# A minibinder for an Rrf2 family regulator

The target is an Rrf2 family transcriptional regulator from a Marinimicrobia bacterium.

Target sequence: MLNLFSETIKHTIQAMIYLATHDNQRVMVSQIAEYYDIPKFYLAKLMQTLTKHHLVKSTRGRTGGVKLNKPAKDIRIIDIIRAIDGPTPEHEVCVFGLDICSDSVPCPVHDVWKNMKENIKNELYHQNLENLSIELDKKHKLLDTD

Starting binder sequence: GYEERMRRLEELADQRSDDFFDRYLDFRRDFDEEYGGFDDPPDNLDLDDYDDDELIMLGIILVLFFGDRDEEEVDEILERVEQ

All structures and binding changes here are computational predictions, not measurements.

## The binder's surface around target F41

The first mutant is M6W, and the predicted verdict is a loss against the starting design, which remains the reference. M6, in the binder's first helix, rests against target F41, and tryptophan keeps that partner. Binder L25 even gains a contact with target V29, so the contacts alone do not explain the loss.

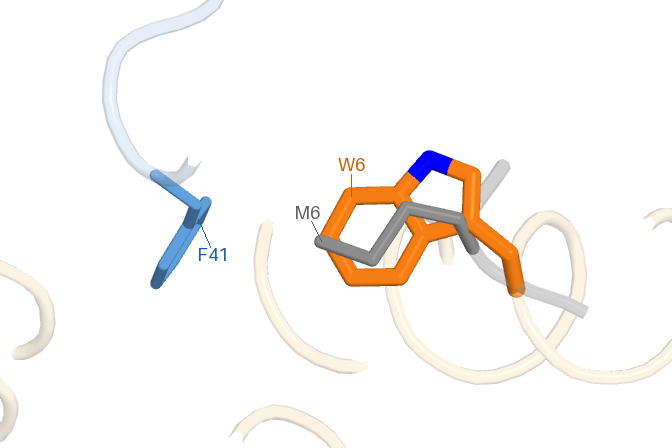
M6W beside target F41, with the old side chain in gray, the new one in orange and the target residue in blue. Dashes in these pictures mark polar contacts in a single prediction; a bond that most other predictions lack is treated as absent in the text.

Under F21V, predicted affinity for the target goes down sharply. From the binder's second helix, F21 reaches across target V29, S30, K40, F41 and A44. With valine there, the complex cannot be modelled with confidence. Valine is still hydrophobic, but it is probably too short to span the patch that the ring covers.

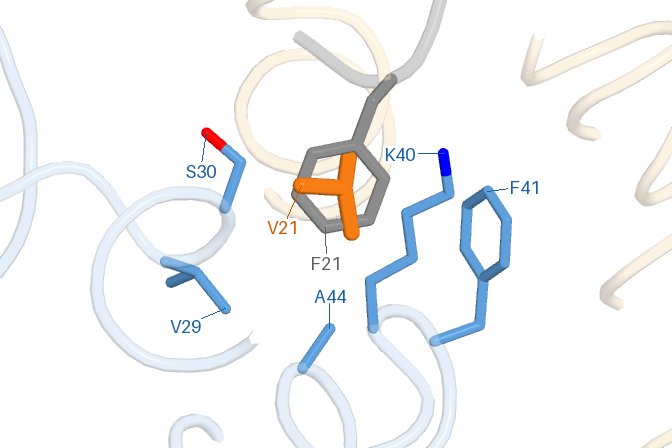
F21V with target V29, S30, K40, F41 and A44.

The I60E change seems to hurt predicted binding badly. I60 belongs to the binder's third helix and lies against target F41, while the mutant has no reliable placement on the target. A likely reason is that glutamate brings a charge into a nonpolar contact, where it would have to shed water with little in return.

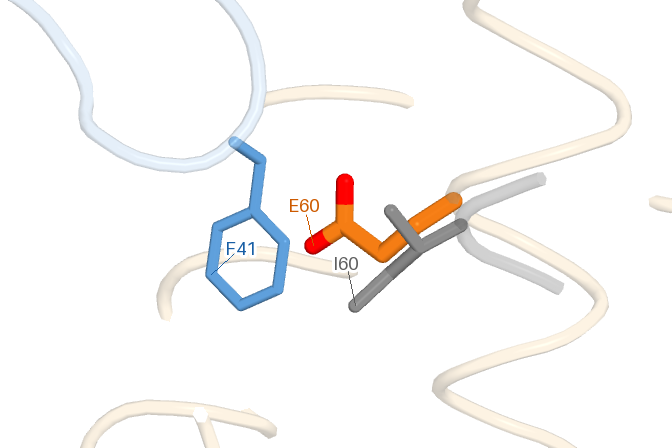
I60E beside target F41.

For F21A, the computed verdict is a large loss. Alanine offers only a methyl group where the binder's ring meets target F41 and its neighbours, and again no trustworthy complex emerges. Alanine suits a helix better than valine does, so the two results together point to the missing ring more than to a weakened helix.

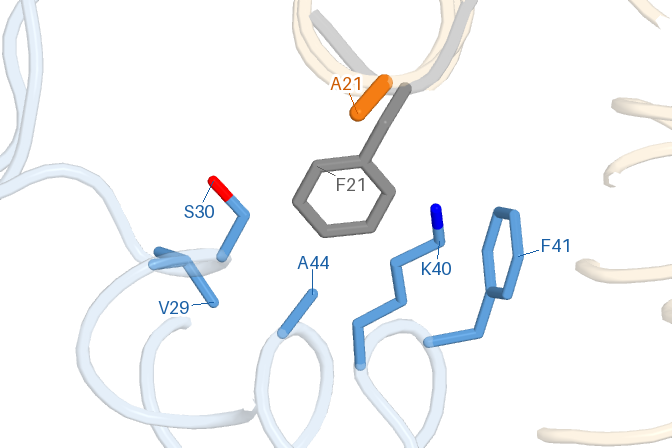
F21A, laid onto the earlier design's pose, with target V29, S30, K40, F41 and A44.

Under L25I, modelled affinity goes down. L25, in the binder's second helix, only grazes target A44. Isoleucine makes a fuller contact there, but F38, in a binder loop, loses its contact with target Q48. Branching close to the backbone may shift the helix enough that a closer fit in one place costs a contact in another.

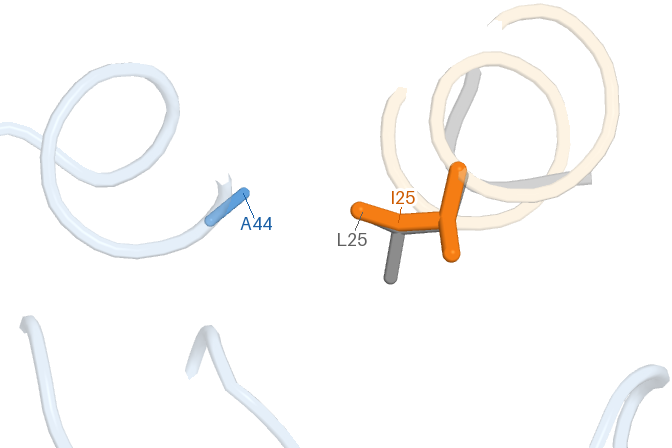
L25I beside target A44.

The Y24F change seems to hurt in the prediction. It removes only a hydroxyl from the binder's second helix, and either ring sits against target F41. The difference appears at binder R28, which loses both its packing against target A44 and its hydrogen bond to that residue's backbone. The hydroxyl may help to position nearby groups.

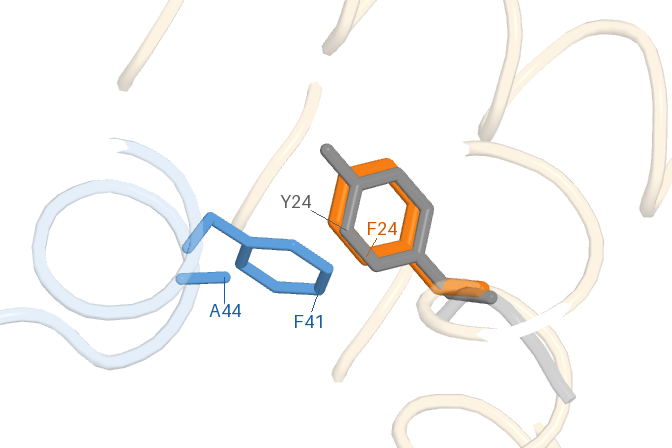
Y24F with target F41 and A44.

The predicted verdict on L64F is a large loss, so the starting design is still the reference. L64, in the binder's third helix, touches target F41 and forms a hydrogen bond to target K45 through its own backbone. Phenylalanine leaves the binding arrangement uncertain, possibly because a broad, rigid ring crowds a space that fits leucine.

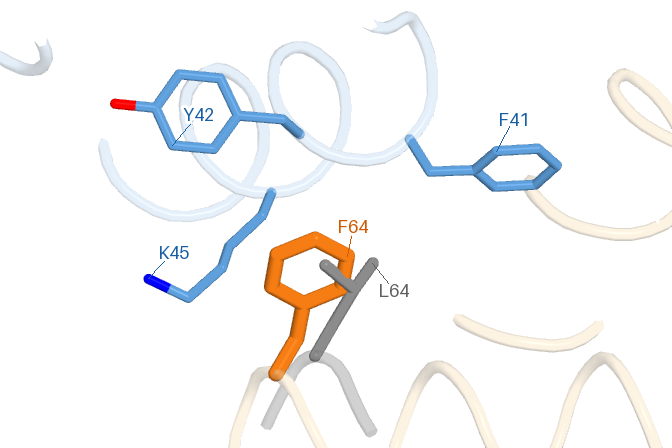
L64F with target F41, Y42 and K45.

## The polar contacts at target Q48 and R60

Under R28N, predicted affinity goes up, and this mutant becomes the reference. In the binder's second helix, R28 lies along target A44 and Q48, with hydrogen bonds to the A44 backbone and to Q48. Asparagine keeps only the bond to Q48, so the gain is not explained by added contacts. Perhaps a long, positive side chain is costly to hold near target K45 and K52.

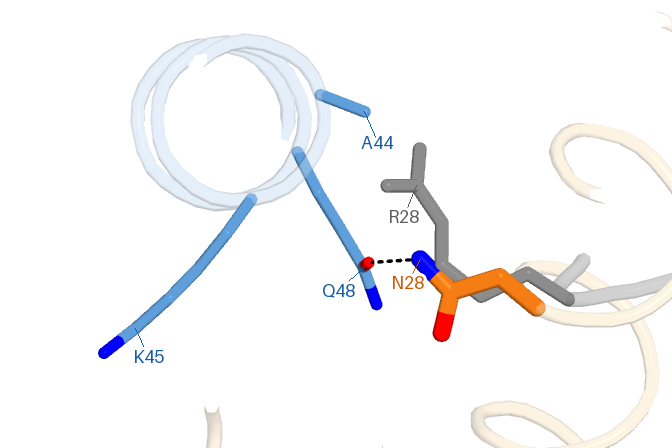
R28N with target A44, K45 and Q48.

The R29E+F65W changes seem to help modelled binding, and both join N28 in the reference. Binder R29 forms a hydrogen bond to target S58 but puts its positive charge beside target R60. Glutamate gives up that bond in this model and replaces the repulsion with a salt bridge, a close pairing of opposite charges.

In the binder's third helix, F65 by now touches only target K45, whereas the larger tryptophan also reaches target Q48. Both changes make chemical sense, but neither is tried alone, so the credit belongs to the pair.

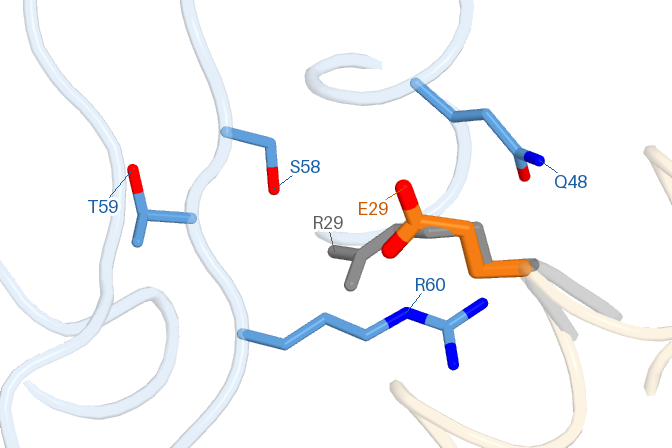
R29E with target Q48, S58, T59 and R60.

For N28Q, the computed verdict is a gain, and glutamine is carried into the reference. Binder N28 forms a hydrogen bond to target Q48. Glutamine, longer by one methylene, lies along Q48 and bonds to the backbone of target A44, recovering one of arginine's interactions without its charge. Binder Y24 and L25 also gain contacts with target A44, and L25 with target V29, which suggests that the second helix now sits more snugly.

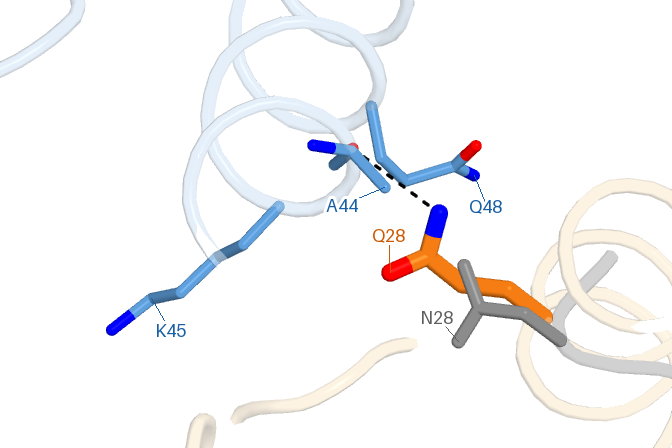
N28Q with target A44, K45 and Q48.

## The target helix at F41 and A44

Under I60M, expected affinity holds about steady, and the reference keeps isoleucine. Both binder side chains lean on target F41. Set beside the glutamate result, this suggests that position 60 needs nonpolar character but allows some freedom of shape.

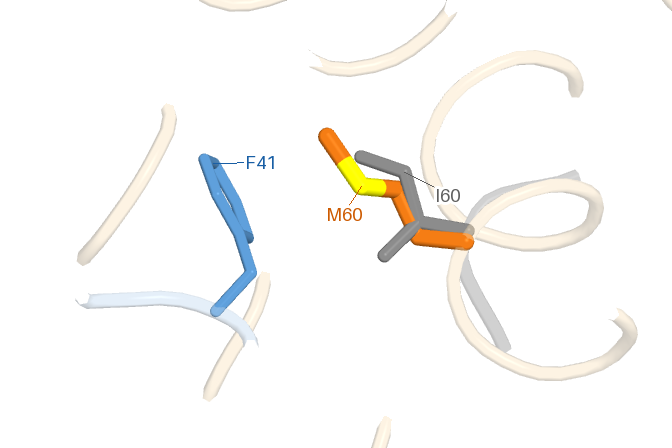
I60M beside target F41.

The F21H+D32N changes seem to hurt predicted binding severely. Histidine at binder position 21 still meets target V29, K40 and F41 and adds a hydrogen bond to the K40 backbone, but it no longer reaches target S30 or A44. Binder D32 has a hydrogen bond to target Q48 and a salt bridge with target K52, while neutral asparagine merely brushes Q48.

A hydrogen bond from binder E29 to target S58, present in the current reference, also disappears. The smaller, more polar ring and the missing charge could each contribute, and this mutant cannot separate them.

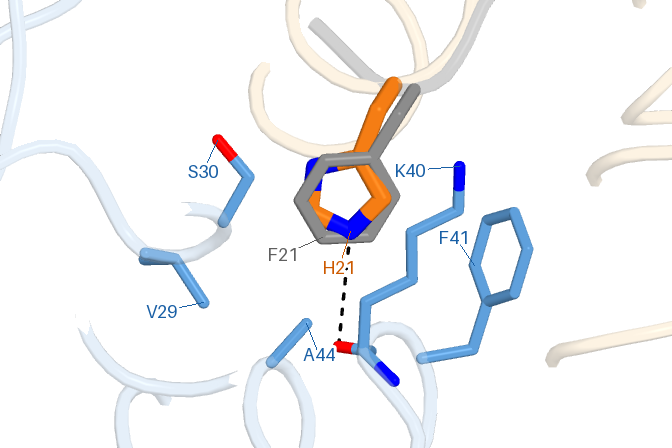
F21H with target V29, S30, K40, F41 and A44.

The modelled verdict on Q28F is a large loss. Phenylalanine still lies against target Q48, but its side chain cannot donate a hydrogen bond to the backbone of target A44. The contacts that arrive with glutamine go too: binder Y24 with target A44, and binder L25 with target V29 and A44. The bulky ring may hold this stretch of helix away from the target.

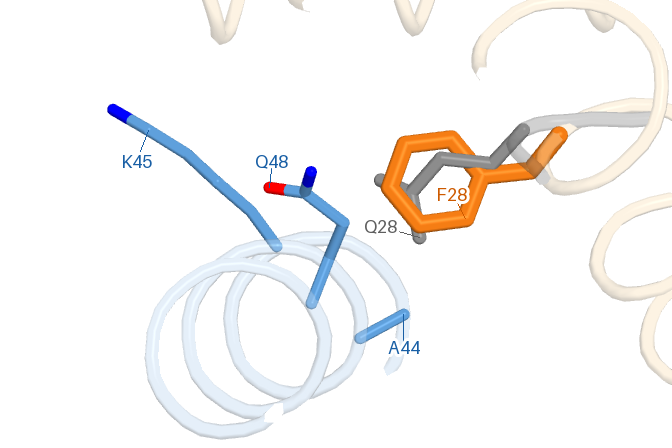
Q28F with target A44, K45 and Q48.

Under F20K+Q28K, predicted affinity falls steeply. Binder F20 helps to surround target F41, and lysine in its place finds no lasting partner on the target. Binder K28 touches target Q48 and forms a hydrogen bond to it, but the bond to the target's A44 backbone is lost, along with the same binder Y24 and L25 contacts as under Q28F. Lost packing and added positive charge near a basic surface are both plausible causes, and neither change can be blamed alone.

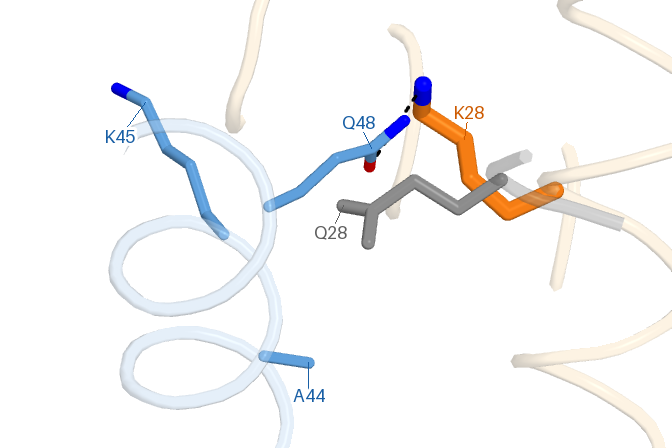
Q28K with target A44, K45 and Q48.

The F21M+Y24R changes seem to do great harm to computed binding. In the reference, both binder rings touch target F41 and A44. The mutant yields no dependable complex, so its contacts cannot be read. Exchanging the rings for flexible chains, one of them charged, probably dismantles much of the surface that receives F41, though each change's share is unknown.

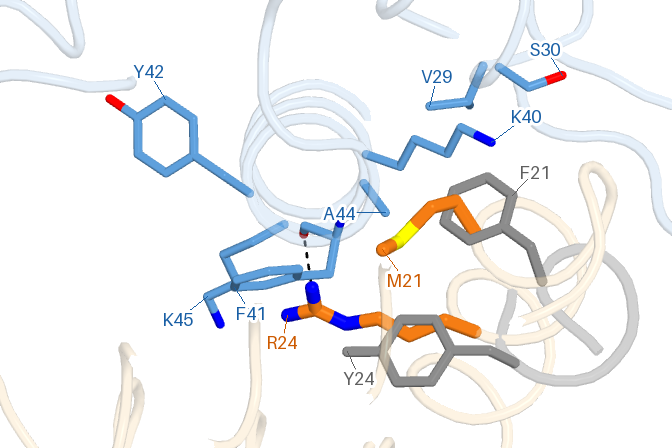
F21M+Y24R with target V29, S30, K40, F41, Y42, A44 and K45.

## Along target K45, Q48 and K52

For W65Y, the predicted verdict is neutral, and tryptophan stays in the reference. Binder W65 covers target K45 and Q48, while tyrosine touches only K45. The reach to Q48 therefore appears to matter little, a reason for caution in using it to explain the earlier R29E+F65W gain.

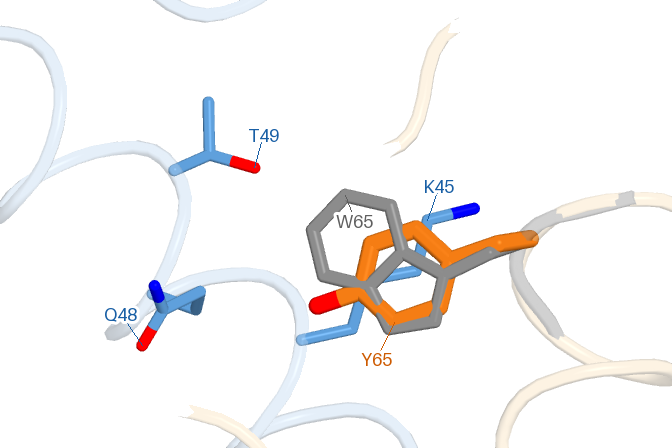
W65Y with target K45, Q48 and T49.

Under Y24F+F38P, modelled affinity goes down. Binder F24 keeps tyrosine's contacts with target F41 and A44. In the binder's loop, proline gives up the contact of F38 with target Q48 and only skims target K52. The backbone of binder G36 gains a hydrogen bond to K52, while binder E29 loses its bond to target S58. Proline may reshape the loop, but Y24F alone is unfavorable in the starting design, so the loss cannot be pinned on F38P.

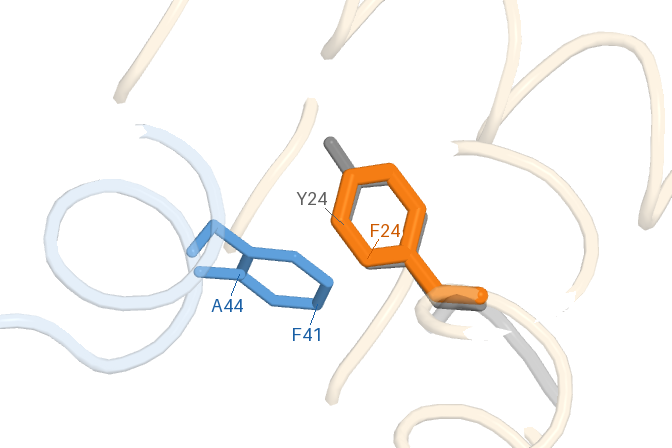
Y24F with target F41 and A44.

## The whole interface

The best design is the reference established by N28Q. It differs from the start by R28Q+R29E+F65W, has a confidently modelled interface, and is predicted to bind far better.

Final binder sequence: GYEERMRRLEELADQRSDDFFDRYLDFQEDFDEEYGGFDDPPDNLDLDDYDDDELIMLGIILVLWFGDRDEEEVDEILERVEQ

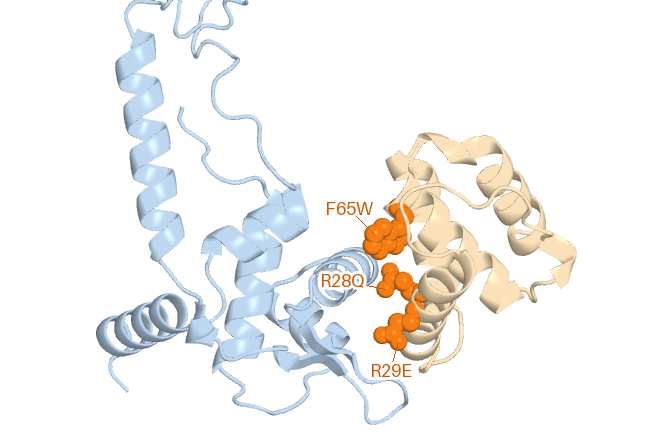
The whole final complex, with the target in pale blue, the binder in pale orange and the side chains that differ from the start as orange spheres.

The predictions favor a largely nonpolar pocket around target F41, built from binder A13, F20, F21, Y24, I60 and L64. Position 21 does best with phenylalanine, which also reaches target V29 and A44. Tyrosine is preferred at 24, and leucine at 25 and 64, while 60 accepts isoleucine or methionine. The things to avoid are a small side chain at 21, a negative charge at 60, and a bulky ring at 6 or 64.

At binder position 28, they favor a neutral amide, especially glutamine, which is long enough to lie along target Q48 and bond to the backbone of target A44. Arginine does less well there, and phenylalanine much less well. Binder position 65 takes either tryptophan or tyrosine against target K45.

Around this core, the favored design meets the target's positive charges with acids: binder D14 pairs with target K40, binder D32 with target K52, and binder E29, D30 and E33 with target R60. Mutants that add positive charge or remove one of these acids fare poorly, although each carries a second change. With that caution, the predictions favor keeping the rim acidic and the pocket for F41 uncharged and closely fitted.